# Shaping a minibinder against a dihydrofolate reductase family protein

The target was a dihydrofolate reductase family protein from Actinomycetes.

Target sequence: MGRLIVQMQMSVDGYVEASDPTVSWQLWDWGADWPWDRPLRDRFNATFERADAILLSRPMVEEGYLAHWAGIADAMDAQSDFRFAHRITELDKVVLSSRPIVSHWERTTVVPGGFLAGVESLKADDRTYVTFGGVGFVSALIDVGAVDELELFINPAAAGGGRSIFPPRGIALELLESAGFASGIVVNRYRSAAARAPHSGRGRAAAADRASANIRNSVGVRPE

Starting binder: MSEEDKEELRELIREFHKLYRKFERLFGDNPFDDDPEGDEETREYRREFREYQRKLEEFRKKIR

Here is the predicted structure of the unmutated complex.
Amino acid sequence: MGRLIVQMQMSVDGYVEASDPTVSWQLWDWGADWPWDRPLRDRFNATFERADAILLSRPMVEEGYLAHWAGIADAMDAQSDFRFAHRITELDKVVLSSRPIVSHWERTTVVPGGFLAGVESLKADDRTYVTFGGVGFVSALIDVGAVDELELFINPAAAGGGRSIFPPRGIALELLESAGFASGIVVNRYRSAAARAPHSGRGRAAAADRASANIRNSVGVRPE
Amino acid sequence: MSEEDKEELRELIREFHKLYRKFERLFGDNPFDDDPEGDEETREYRREFREYQRKLEEFRKKIR
């Protein structure tokens, strides 16, 4: 059964992109000065080591995302903190697209038939996929129940407003791990039990759905 | 890498992040990968991104 992990930075008030572009909420904005502590940088990289493939939208393949990280990988030592850039170039890239693409990127496979058919296809294989944006692509994946695990790097700042990856209806999550780091970031890993296919054989999806309803009623916090 | 090279890399990554925000606005809300043909803003983004790629390639060759 295919498994999809989302890895993203997030503000403490739940946004992955601030409404006001002058609001600085990320300790690390993907720049060469990586102020996270070493255990946290290692945690970030470790997810790419677990992955068999990277899930991408067509624009991420064709409109510059891969070209950027391939260039960083060429510039940075494979044993450096930027070893995830090397993993991005090394892993199989799986692209959800309604149409064929011509890609010069090695190990790139296009899954045709539109977004929903693409999600069904990746769930039918036996690989672990990682995806990390953009916000619209991830939001759509969460909304259709495709995401099995969220690894969220919660920055010690409120963005004050912006874009969320979570649907307005809310979703229930099961905490897998929570760890604070010296840099001030908390990493939370969650499972979405509602995303599991029947093949998992677990009854927890039904329990998670009931817990989700209770959580929504008790929390009352929604991005607006 | 020298400190000068590290600073140049920092600037390239900052430039990428500005472009990435344009990317997200232009493409990120459409999970079905439609191409906004004829959109001057998209053509401008593509020109800017090609210029960034050129700079990154030059940097990569310099530090090898």

All structures and effects on binding described here were predicted computationally, and none was measured.

## Helix 1 and the far end of helix 2

The first design made the change F23M in binder helix 1, where Phe23 lay against target Pro59, Met60 and Glu63. It ranked higher than the start and became the working design. Met23 still touched Pro59 and Glu63, while binder Asp33 lost a backbone hydrogen bond to target Arg58. A flexible side chain may have fitted more easily than a ring, though no added contact explained the gain.

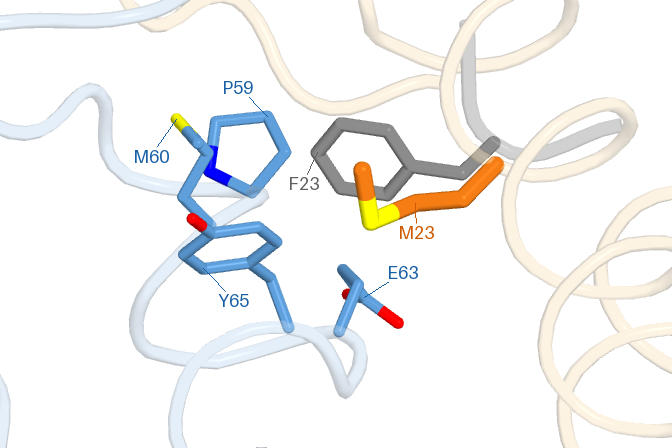
F23M beside target Pro59, Met60, Glu63 and Tyr65, with the old side chain gray, the new one orange and target residues blue. Here and below, any dashes link polar atoms that lie close in one sampled model; some don't hold up in repeat predictions, and the text doesn't count them.

R21K exchanged one positive residue for another in helix 1, where Arg21 had no lasting contact with the target. The design scored below the working design. Lys21 made no lasting contact either, so the interface offered no explanation.

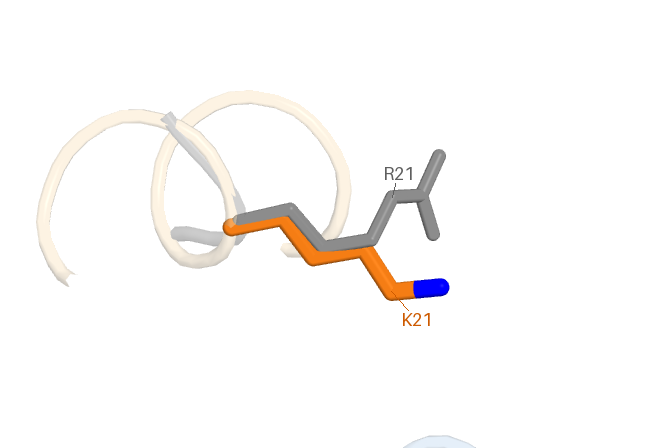
R21K, with no target residue near enough to draw.

In helix 2, R60Y replaced an arginine that touched target Gly71 and formed a salt bridge with target Asp74. Predicted affinity was lower. Tyr60 rested on target Ala75 instead, and binder Arg10 stopped packing against target Asp33. Losing the charge pair with Asp74 was a plausible cause.

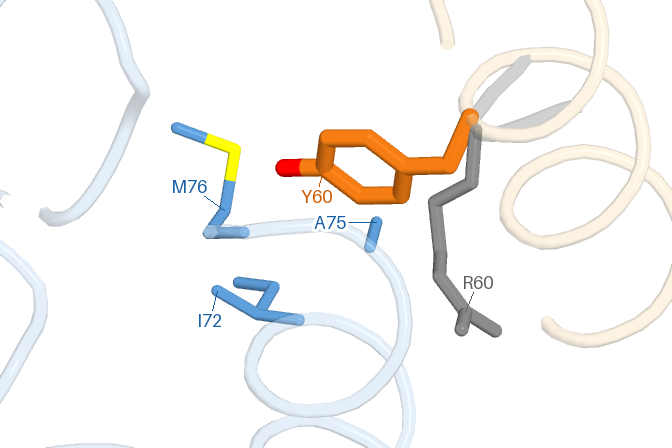
R60Y near target Ile72, Ala75 and Met76, with the old binder laid onto the new pose.

## Around target Arg58, Pro59 and Glu63

F27Q altered the end of helix 1, where Phe27 covered target Pro59 and Glu63. This design ranked far lower. It could not be placed reliably on the target. Aromatic rings stack well on proline, and a polar amide probably could not replace that packing.

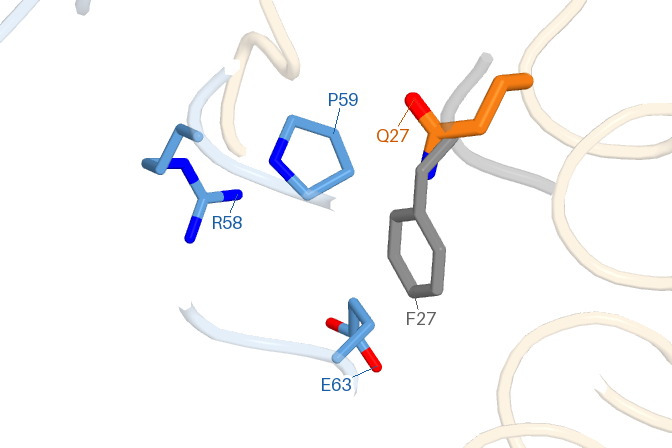
F27Q with target Arg58, Pro59 and Glu63.

D33N/F49Y changed the binder's loop residue Asp33, which formed a salt bridge with target Arg58, and Phe49 in helix 2, which touched target Gly64 and Ala67. The pair underperformed in silico. Asn33 contacted target Arg58 and Pro59 without the salt bridge, Tyr49 met target Glu63 and Gly64, and binder Asp34 gained a hydrogen bond to target Ser98. The missing charge may have outweighed these new contacts, but neither change was tried alone.

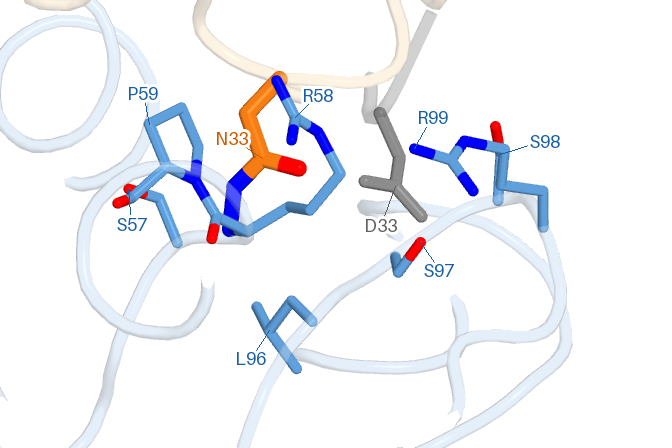
D33N among target Arg58, Pro59, Ser97, Ser98 and Arg99.

F27Y/D34M added a hydroxyl to the ring lying on target Pro59 and Glu63 and replaced binder Asp34, a loop residue with no regular target partner. Predicted affinity was much lower. No dependable binding arrangement emerged. Together with F27Q, this suggested that position 27 tolerated polar groups poorly, although Met34 could also have contributed.

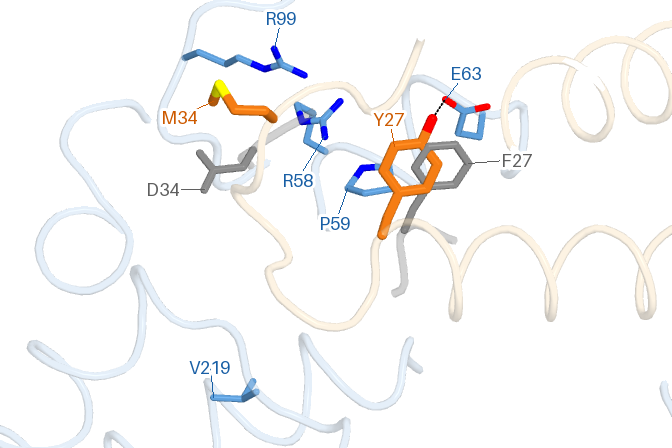
F27Y/D34M with target Arg58, Pro59, Glu63 and Arg99.

R10Y/D33L changed two charged binder residues: Arg10 in helix 1, paired with target Asp33, and the binder's own Asp33, paired with target Arg58. It scored far below the working design, which still carried only F23M. The binder's placement became uncertain, perhaps because neither new side chain could form a salt bridge.

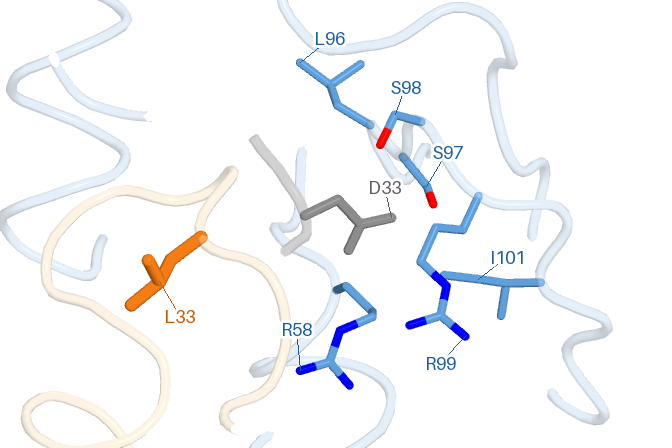
D33L laid onto the earlier design's pose, near target Arg58, Ser97, Ser98 and Arg99.

## The target helix at Tyr65, Ala67 and His68

Q53M/K62R changed two residues in helix 2. Gln53 only grazed target Ala67, and Lys62 had no persistent target contact. The pair outperformed the working design in silico, and both changes were carried forward. Met53 lay across target Ala67 and His68, Arg62 remained unengaged, and binder Leu9 gained contact with target Phe82. Methionine's nonpolar packing offered a possible reason, though its effect was not separated from that of Arg62.

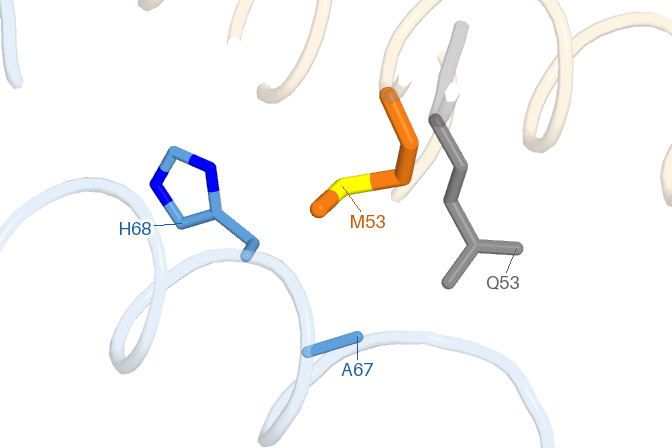
Q53M beside target Ala67 and His68.

Y20A/Y52F involved two binder tyrosines: Tyr20 in helix 1 leaned on target Tyr65, and Tyr52 in helix 2 both touched and hydrogen-bonded to target His68. The design ranked much lower. Its position on the target was too uncertain to assign contacts. Removing the ring at position 20, the hydroxyl at 52, or both probably left this target helix less well held.

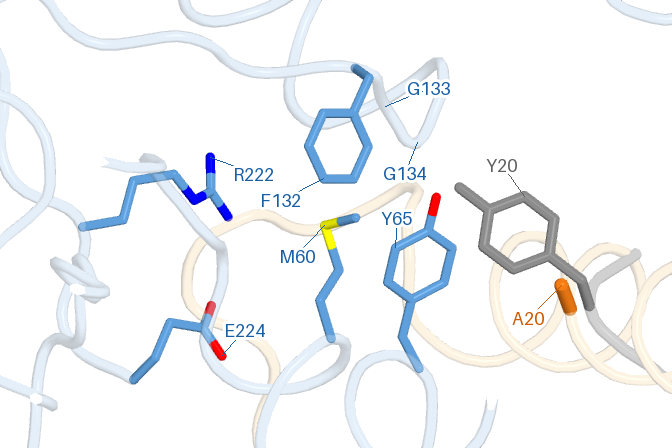
Y20A near target Met60, Tyr65, Gly133 and Gly134.

## The binder loop at target Ser98 and Phe115

In F32L/M53D, the loop's Phe32 had contacted target Phe115, and Met53 had contacted target Ala67 and His68. This combination underperformed in silico by a wide margin. Leu32 still reached Phe115, but Asp53 made no lasting contact, and binder Arg46 came near the like charge of target Arg58. A short, charged aspartate may have been a poor substitute for methionine, although the leucine's share was unknown.

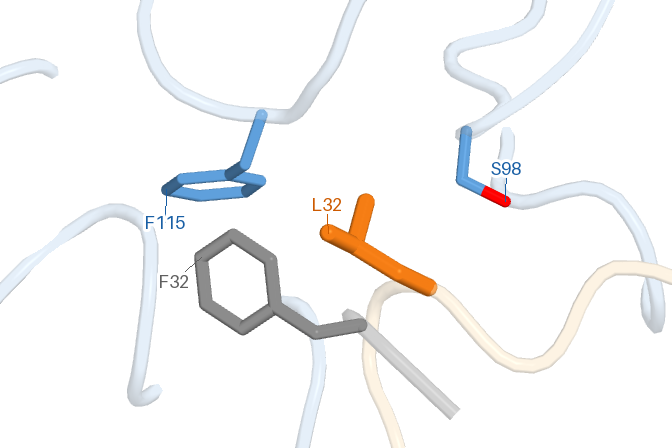
F32L with target Ser98 and Phe115.

M1I/F32E changed the binder's first residue, which touched target Met76, along with the phenylalanine on target Phe115. It scored above the working design and took its place. Ile1 only brushed Met76, and Glu32 left Phe115 while its backbone hydrogen-bonded to target Ser98. Binder His17 and Asp33 gained hydrogen bonds to the backbones of target Asp29 and Ser98, respectively, and binder Arg21 reached target Pro21. The loop may have settled more favorably, but neither change could be credited alone.

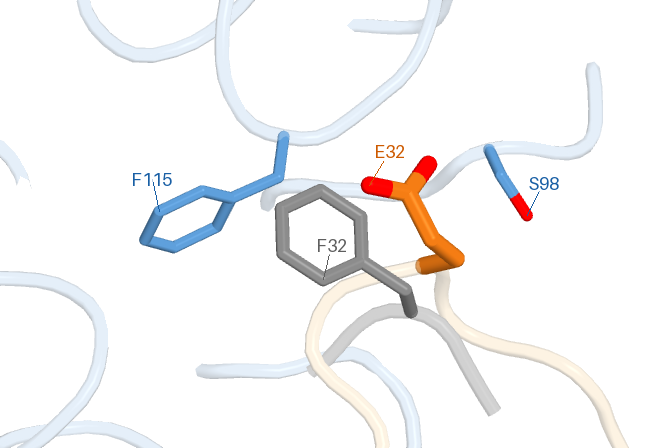
F32E with target Ser98 and Phe115.

## Helix 1 at target Ala32, Met76 and Phe82

I13Q/Y20F replaced Ile13, which touched target Gly31 and Phe82, and Tyr20, which contacted target Tyr65 and hydrogen-bonded to the backbone of target Gly134. Predicted affinity was far lower. Gln13 met target Gly31, Ala32 and Ile72 and bonded to the Ala32 backbone, while Phe20 kept only Tyr65. Binder Leu9 lost target Met76 and Phe82. Disrupted nonpolar packing or the missing tyrosine hydroxyl could have been responsible.

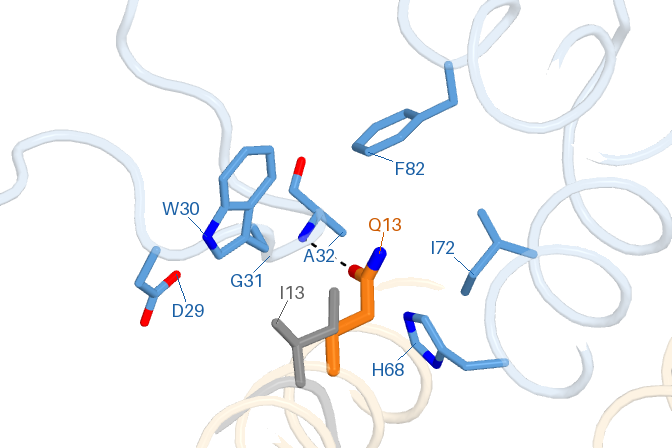
I13Q among target Trp30, Gly31, Ala32, Ile72 and Phe82.

L9F/R14Q enlarged Leu9, which sat among target Ala32, Met76 and Phe82, and replaced Arg14, which had no steady partner. The design ranked lower. Phe9 kept those contacts and added target Ile72, but binder Ile13 lost Phe82 and binder Arg10 stopped packing against target Asp33. The ring may have crowded its neighbors, though an effect of Gln14 was not excluded.

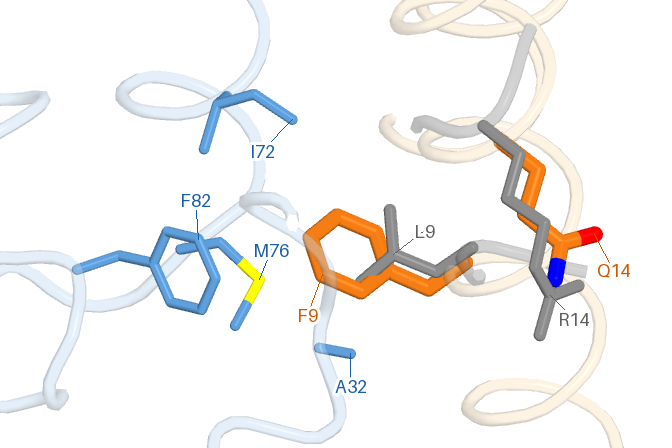
L9F/R14Q with target Ala32, Ile72, Met76 and Phe82.

L9R put a positive charge in place of the same leucine. It scored far below the working design. Of the leucine's three target partners, Arg9 retained only Met76, and distant contacts also slipped, including binder Met23 on target Met60. This single change suggested that the nonpolar patch accommodated a long, charged side chain poorly.

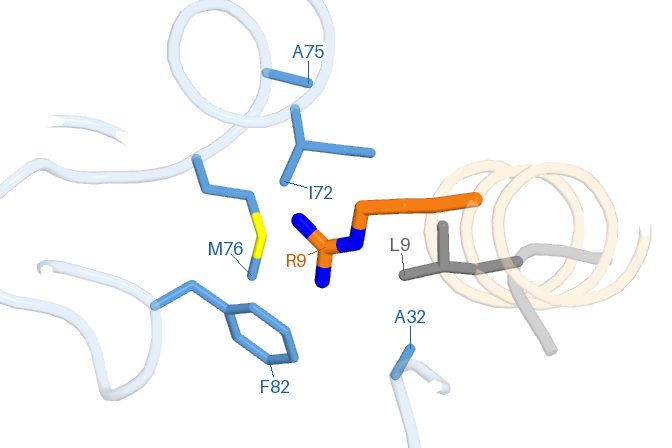
L9R near target Ala32, Ile72, Ala75, Met76 and Phe82.

L9F/I13Q changed both Leu9 and Ile13, which shared target Phe82. The design heavily underperformed in silico. The binder shifted, with Phe9 spreading onto target Gly31 and Ile72 and Gln13 meeting target Trp30 and Gly31. Binder Phe16 lost target Tyr65, and binder Met23 lost target Met60. Both designs containing Gln13 fell sharply, which cast suspicion on it, although it was never tried alone.

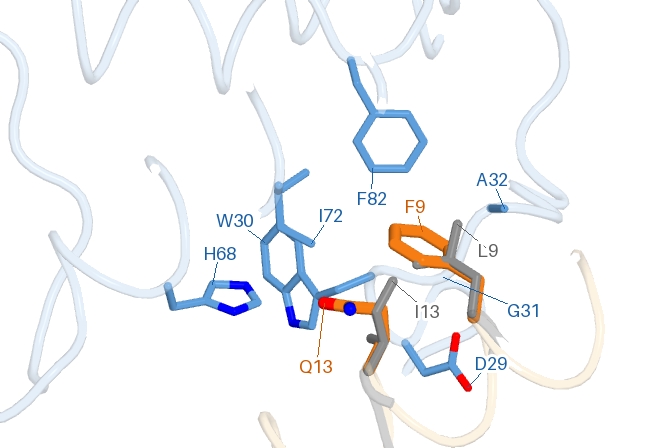
L9F/I13Q among target Trp30, Gly31, Ala32, Ile72 and Phe82.

L9E/R21Q changed Leu9 in its nonpolar patch and Arg21, which by now touched target Pro21, formed a salt bridge with target Glu17 and bonded to the backbone of target Ala18. Predicted affinity was lower. Glu9 touched target Gly31 and bonded to the backbone of target Ala32, leaving Met76 and Phe82, while Gln21 merely rested against Glu17. Lost nonpolar packing and the lost charge pair were both plausible causes.

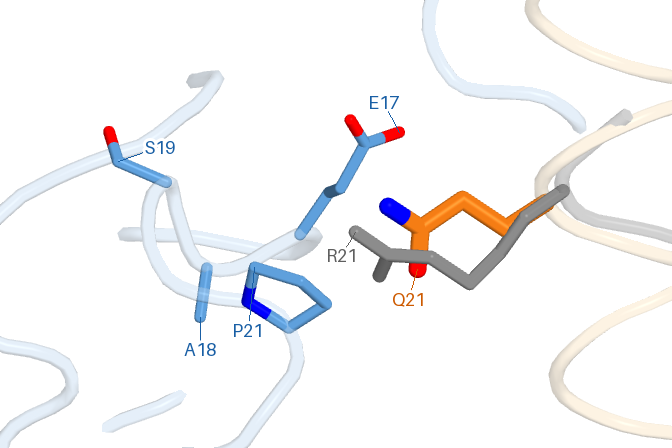
R21Q beside target Glu17, Ala18, Ser19 and Pro21.

## The whole interface

The best design carried M1I/F23M/F32E/Q53M/K62R. It ranked far higher than the start, and its interface was predicted with confidence.

Final binder: ISEEDKEELRELIREFHKLYRKMERLFGDNPEDDDPEGDEETREYRREFREYMRKLEEFRKRIR

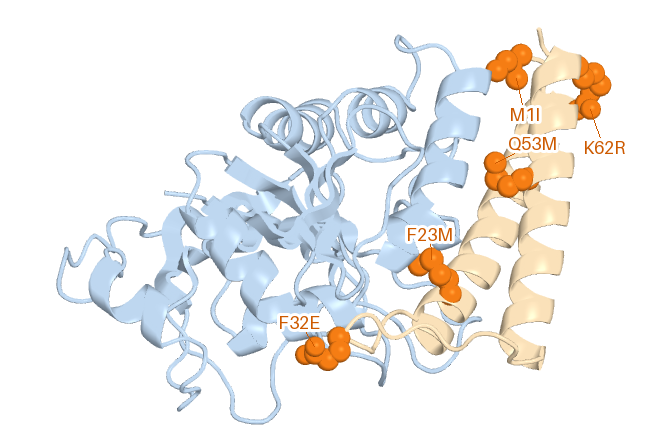
The final complex, with the target pale blue, the binder pale orange and side chains that differ from the start as orange spheres.

Along helix 1, the predictions favored medium-sized aliphatic residues, Leu9 and Ile13, at the patch around target Phe82, and Met23 and Phe27 over target Pro59, Met60 and Glu63. Single changes supported the choices at positions 9, 23 and 27. Paired changes pointed less directly to tyrosines at 20 and 52, each supplying a ring and a hydrogen bond, and to methionine at 53 against target Ala67 and His68.

The favored design also matched charges: binder Arg10, Arg21 and Arg60 faced target Asp33, Glu17 and Asp74, respectively, and binder Asp33 faced target Arg58. Loop position 32 did not need a ring. The predictions argued against charge or added bulk at binder position 9, polar groups at 13 and 27, aspartate at 53, and removal of those salt bridges, even when the replacement made new contacts.